The surface this nanobody covered was a patchwork of short strands and the loops around them, where aliphatic and aromatic side chains lay among scattered charges. It belonged to a DUF4258 domain-containing protein from a Methanophagales archaeon. Every structure and outcome described here was computed, and none was confirmed by experiment.

The target sequence: MLTETIVDRFNREIRFTRERWDYIVSKRPIMSEYKNQFIDTIKEPELIKTSVYDPEVVLYYKHFKNILGGKYMVTVIKMNTDRFVLTGYISDRIKEGDVIWRKD

The starting nanobody: QVQLVESGGGLVQAGDSLRLSCAASGRTDSVYLMGWFRQAPGKERERVASINLFDGSTDYADSVKGRFTISRDNAKRTLYLQMNTLKPEDTAVYYCAARALSGRYYWGQGTQVTVSS

Residues are numbered sequentially along each chain, without an antibody numbering scheme. On the target, the strands contributed residues such as R12, I48, V58, I100 and W101, and the loops supplied F10, P55, E56, T81 and D98. All three of the binder's CDR loops reached this surface. Each candidate was built on the baseline, the best design up to that point, and compared with it.

The first candidate was T28→N in CDR1, where the threonine had no steady contact with the target. The substitution was expected to leave the complex about as strong as before, and the baseline stayed. Asparagine found no lasting partner either, so exchanging one small polar side chain for another probably mattered little here.

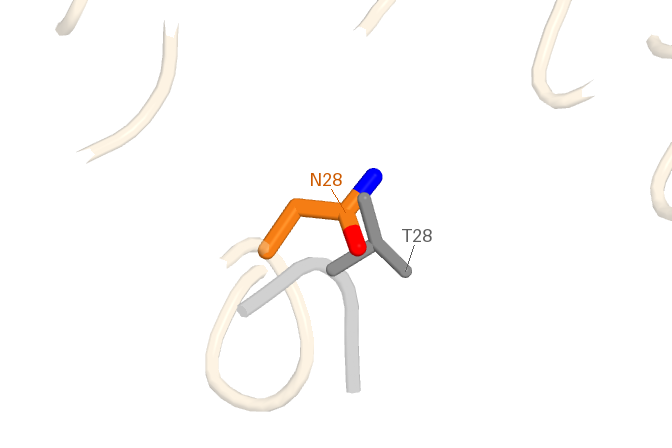
T28→N, with no target residue near enough to draw; in the close-ups, the old side chain is gray, the new one orange and target residues blue. Only one of the repeated predictions is pictured each time, with dashes for its possible hydrogen bonds; the description keeps to bonds found in a majority of the models.

L53→R/S102→R put arginines into CDR2 and CDR3. The binder's L53 had hydrogen bonded through its backbone to the target's R12, while S102 only grazed the target's P55. Predicted binding worsened sharply, and the pair was dropped. The complex could no longer be modelled with confidence. A positive charge near the target's R12 may have been unwelcome, but either arginine could have been responsible.

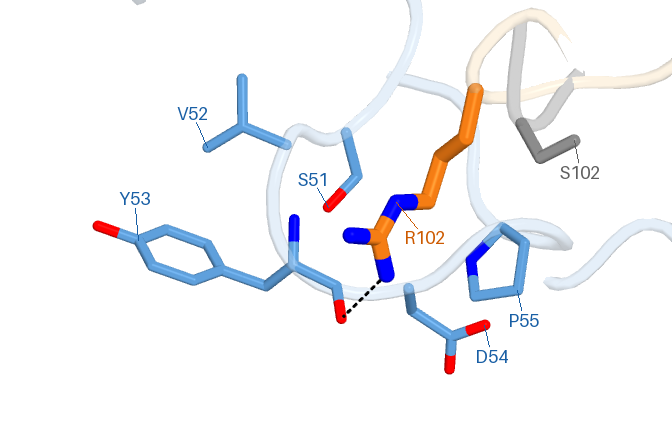
S102→R beside the target's S51, V52, Y53, D54 and P55.

Y32→H changed a CDR1 tyrosine that rested against the target's I100. The predicted interaction suffered, and tyrosine was kept. No reliable arrangement of the two proteins emerged. Histidine is smaller and more polar, so it plausibly made a poorer cover for a hydrophobic isoleucine.

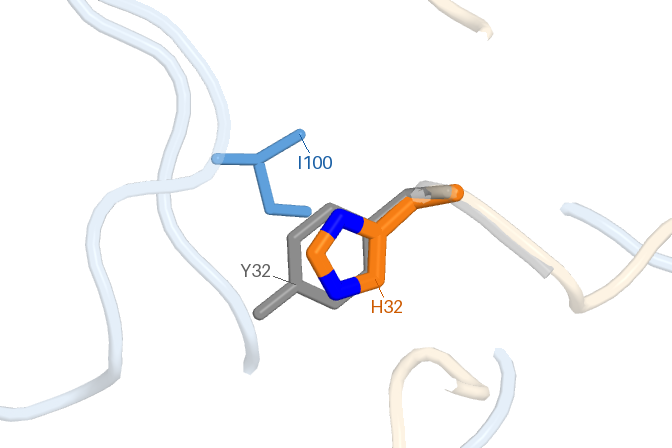
Y32→H with the target's I100.

In CDR3, R99→Y replaced an arginine that formed a salt bridge with the target's D98. Following this substitution, predicted binding was greatly reduced, so the baseline stood. The variant's placement was uncertain, but tyrosine cannot supply a positive charge, and losing the ion pair was a likely cause.

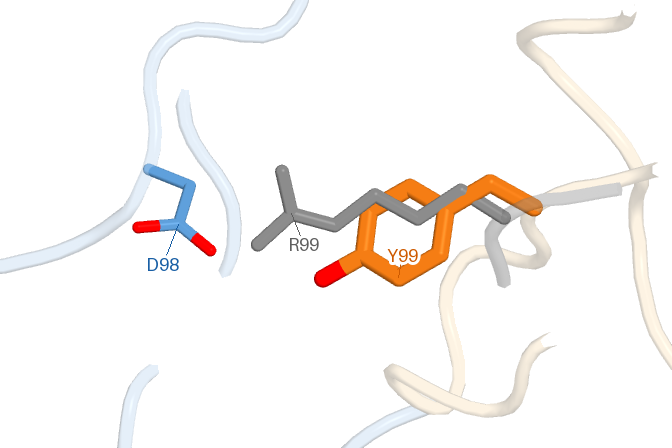
R99→Y with the target's D98.

L53→I swapped leucine for its isomer at the position whose backbone bonded to the target's R12. Against the baseline, its predicted binding was judged worse, and leucine stayed. This variant also lacked a dependable model. A backbone bond alone did not explain the preference, though isoleucine branches closer to the main chain and may have disturbed the loop shape that presented it.

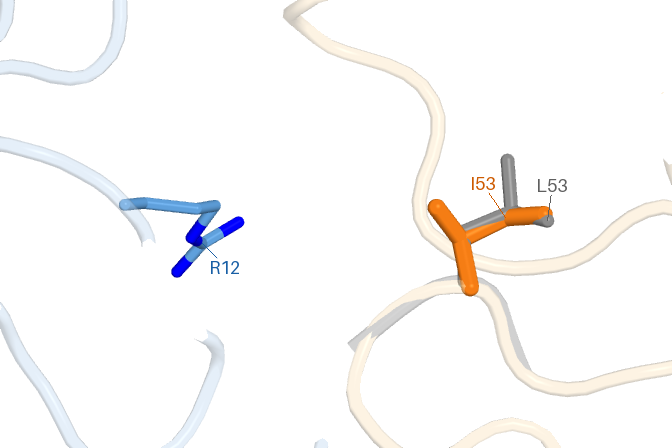
L53→I with the target's R12.

D55→I/L101→H altered two loops together. The binder's D55, in CDR2, lay against the target's F10 and W101 and hydrogen bonded to that tryptophan. The binder's L101, in CDR3, nestled against the target's E56, V58 and I100. The computed call was much worse, and neither substitution was kept. With no trustworthy pose, the blame could not be divided: one change removed a hydrogen-bonding side chain, and the other brought a polar ring to a largely hydrophobic contact.

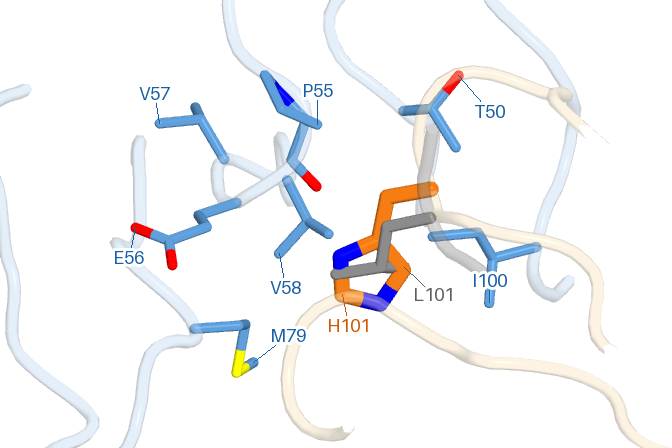
L101→H among target residues including E56, V58 and I100.

L101→P changed only that CDR3 leucine, the neighbor of the target's E56, V58 and I100. It was expected to weaken the complex severely and was set aside. The prediction did not settle on a clear binding arrangement. Proline has less reach than leucine and restricts the backbone, so it may have cost both the packing and the shape of the loop.

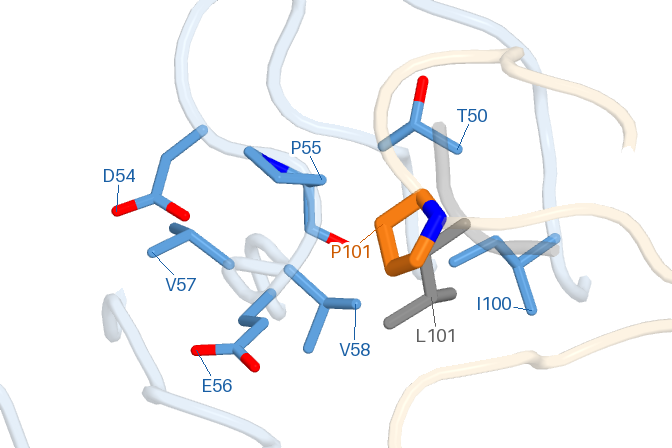
L101→P with nearby target residues including P55, E56, V58 and I100.

R27→K kept a positive charge at a CDR1 position where arginine made a salt bridge with the target's E56. Predicted binding held roughly level, leaving the baseline in place. Yet the lysine made no steady contact with the target. That the bridge could vanish at so little cost suggested it had been contributing little overall.

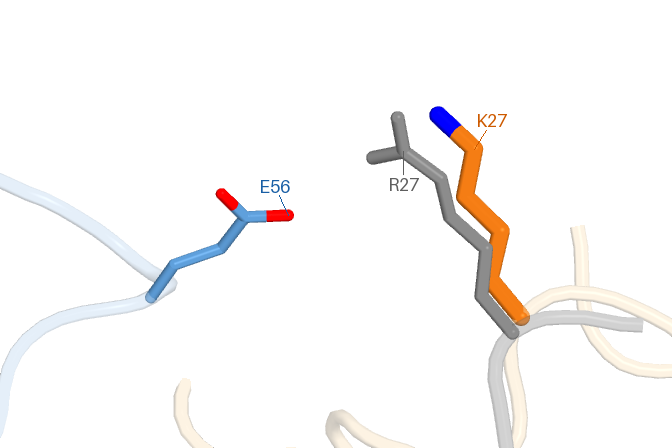
R27→K with the target's E56.

D55→W put the largest aromatic side chain where the binder's aspartate had touched the target's F10 and hydrogen bonded to its W101. The predicted interaction suffered badly, and aspartate remained. No convincing pose was found. Aromatic neighbors might seem to invite another ring, but this spot probably suited a compact hydrogen-bond acceptor, and tryptophan is neither compact nor a good acceptor.

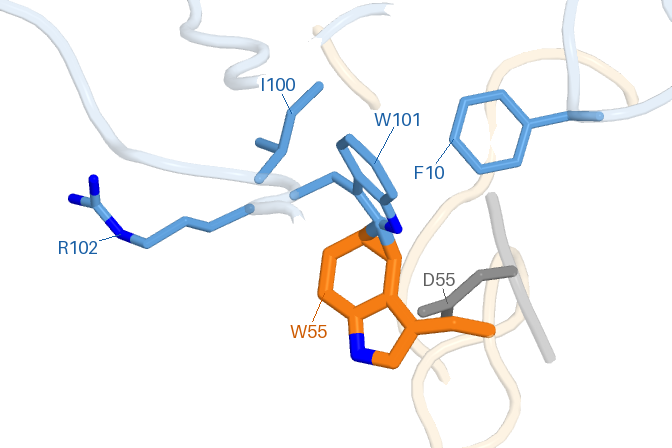
D55→W beside the target's F10, I100, W101 and R102.

Y32→W/S102→D enlarged the CDR1 ring that lay on the target's I100 and added a negative charge where the binder's serine brushed the target's P55. Following these substitutions, predicted binding was enhanced, and this candidate became the baseline. The binder's W32 still leaned on I100, and its D102 still made only glancing contact with P55, while its L101 lost touch with I100. A broader ring covering the isoleucine would fit the poorer showing of histidine there. However, neither substitution was tried alone, so the gain belonged to the pair.

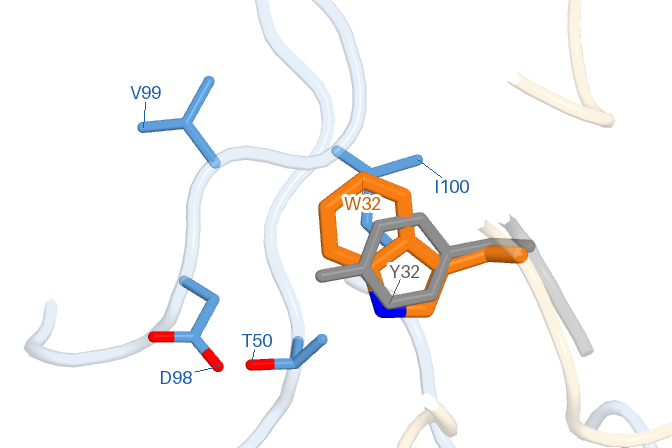
Y32→W with the target's T50, D98, V99 and I100.

N52→Q lengthened a CDR2 side chain that hydrogen bonded to the backbone of the target's I100. Compared with the new baseline, its predicted binding was judged far poorer, and it was discarded. The complex had no well-defined pose. Glutamine offers the same amide one carbon farther out, so this bond probably depended on exact reach.

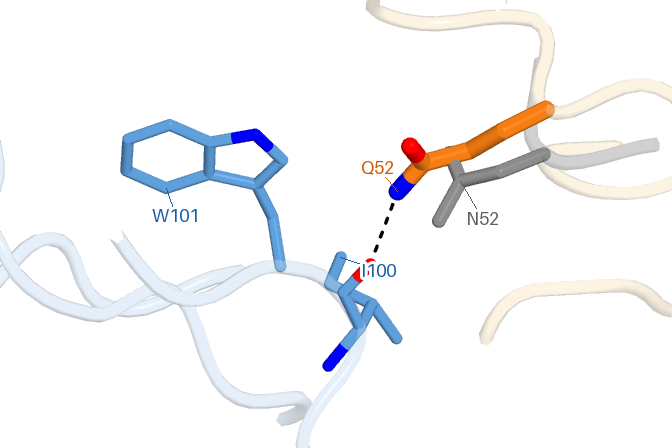
N52→Q with the target's I100 and W101.

F54→I removed the CDR2 ring that sat among the target's F10, R12, I48 and I100. The prediction came out much worse, so phenylalanine was retained. The isoleucine variant could not be placed reliably. Being hydrophobic was apparently not enough: a broad, flat ring can span neighbors that a shorter, branched side chain is unlikely to reach at once.

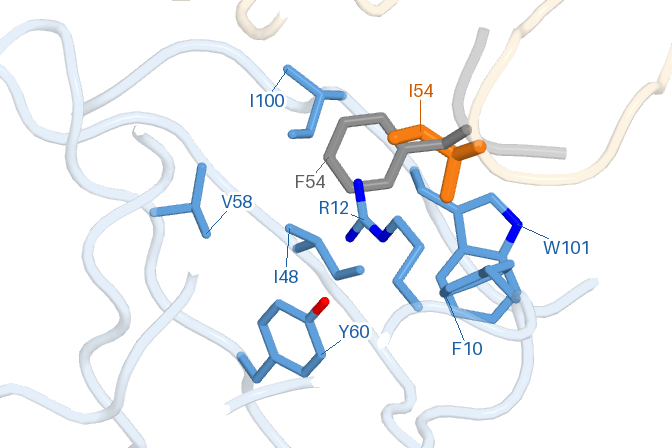
F54→I among target residues including F10, R12, I48 and I100.

D102→Y revisited the binder's recently added aspartate, which only skimmed the target's P55. Tyrosine was expected to weaken the complex considerably, and the aspartate stayed. There was no dependable model to inspect, and so light a contact did not explain so large a loss. The position may have had little room for bulk, an idea consistent with the earlier arginine pair, although that candidate did not isolate it.

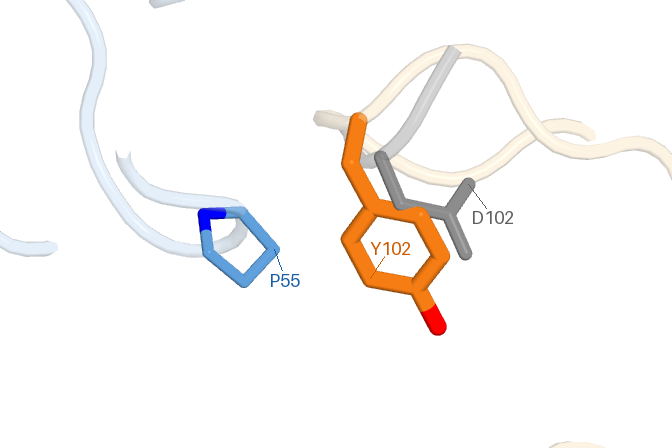
D102→Y with the target's P55.

R27→M replaced the binder's arginine, still paired with the target's E56, with an uncharged, flexible side chain. Predicted binding improved, and M27 joined the baseline. The methionine itself had no steady target contact. The gains appeared at the binder's D29, which now lay against the target's M79, made a backbone-to-backbone hydrogen bond with N80 and formed a salt bridge with R83. Lysine had also given up the E56 bridge without any benefit, so breaking it was not the whole story. Removing the positive charge, or adding methionine's more hydrophobic chain, may have let CDR1 settle differently.

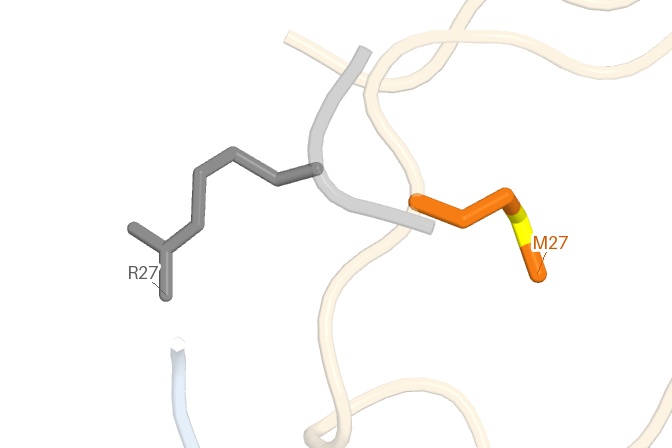
R27→M, with the old binder laid onto the new pose and no target residue near enough to draw.

G103→R added a long, charged side chain to CDR3, where glycine had made no lasting contact with the target. The predicted interaction benefited, and the arginine was carried forward. It lay along the target's T50 and V52 and formed a salt bridge with D98, the aspartate that also partnered the binder's R99. Arginine probably served twice over, with its hydrocarbon stem covering unused surface and its tip meeting an opposite charge.

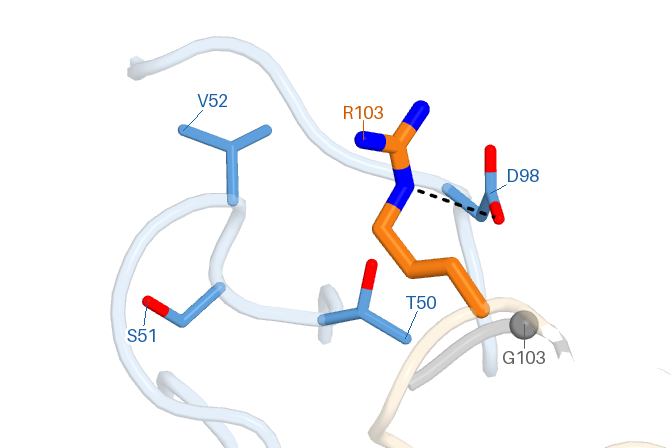
G103→R with the target's T50, S51, V52 and D98.

D29→Q/R103→K changed two of the binder's charged residues. D29 had engaged the target's M79, N80 and R83, while R103 had covered its T50 and V52 and paired with D98. Following these substitutions, predicted binding fell steeply, and the baseline was kept. The binder's Q29 instead touched the target's N80 and T81, bonding to the T81 backbone, and K103 only brushed T50, S51, V52 and D98. Both salt bridges were gone, which likely explained much of the loss, though the share of each substitution was unknown.

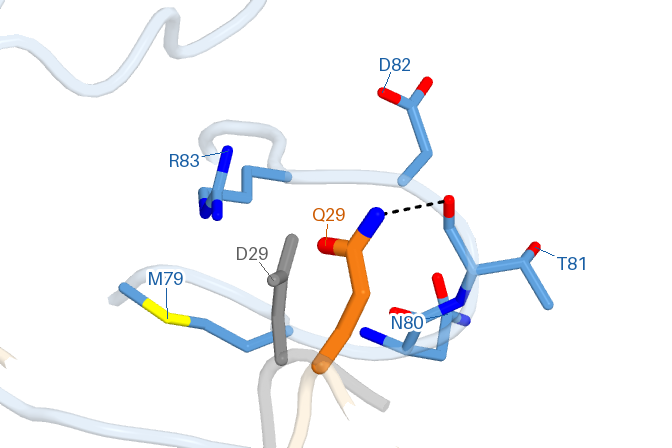
D29→Q with the target's M79, N80, T81, D82 and R83.

The best design overall carried R27→M/Y32→W/S102→D/G103→R. Its predicted binding was far better than that of the starting nanobody, and its interface was modelled with confidence. In that model, the binder's T28 touched the target's N80, F54 also reached the target's Y60 and M79, and D102 sat against the target's P55 with a hydrogen bond between their backbones.

The final sequence: QVQLVESGGGLVQAGDSLRLSCAASGMTDSVWLMGWFRQAPGKERERVASINLFDGSTDYADSVKGRFTISRDNAKRTLYLQMNTLKPEDTAVYYCAARALDRRYYWGQGTQVTVSS

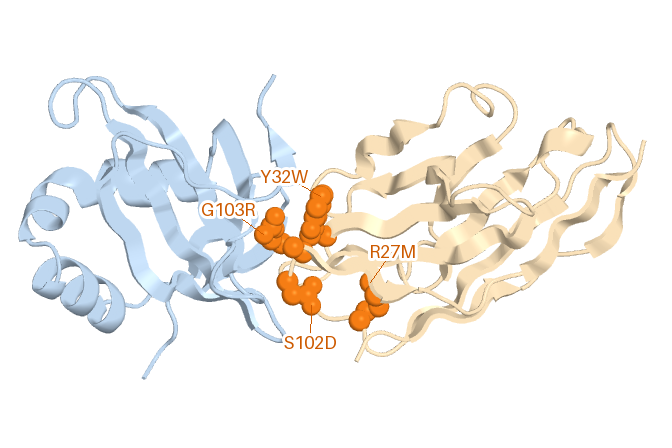
The whole final complex, with the target in pale blue, the binder in pale orange and the side chains that differ from the start as orange spheres.

For this target, the predictions favored a hydrophobic core bordered by precisely placed polar groups. The core called for phenylalanine at binder position 54, among the target's F10, R12, I48 and I100, a large aromatic at 32 over I100, and leucine at 101 against E56 and V58. CDR2 did best with its original residues, including N52 bonding to the target's I100 backbone, L53 presenting its backbone to R12, and D55 bonding to W101.

Around that core, the predictions favored arginines at binder positions 99 and 103 facing the target's D98, and an aspartate at 29 facing its R83, though that aspartate was only ever changed as part of a pair. Methionine was preferred at 27 despite making no steady contact, aspartate suited 102 in the company of W32, and 28 tolerated asparagine. The changes to avoid were a longer amide at 52, isoleucine at 53 or 54, a small polar ring at 32, proline at 101, bulky aromatics at 55 or 102, and giving up the salt bridges to the target's D98 and R83.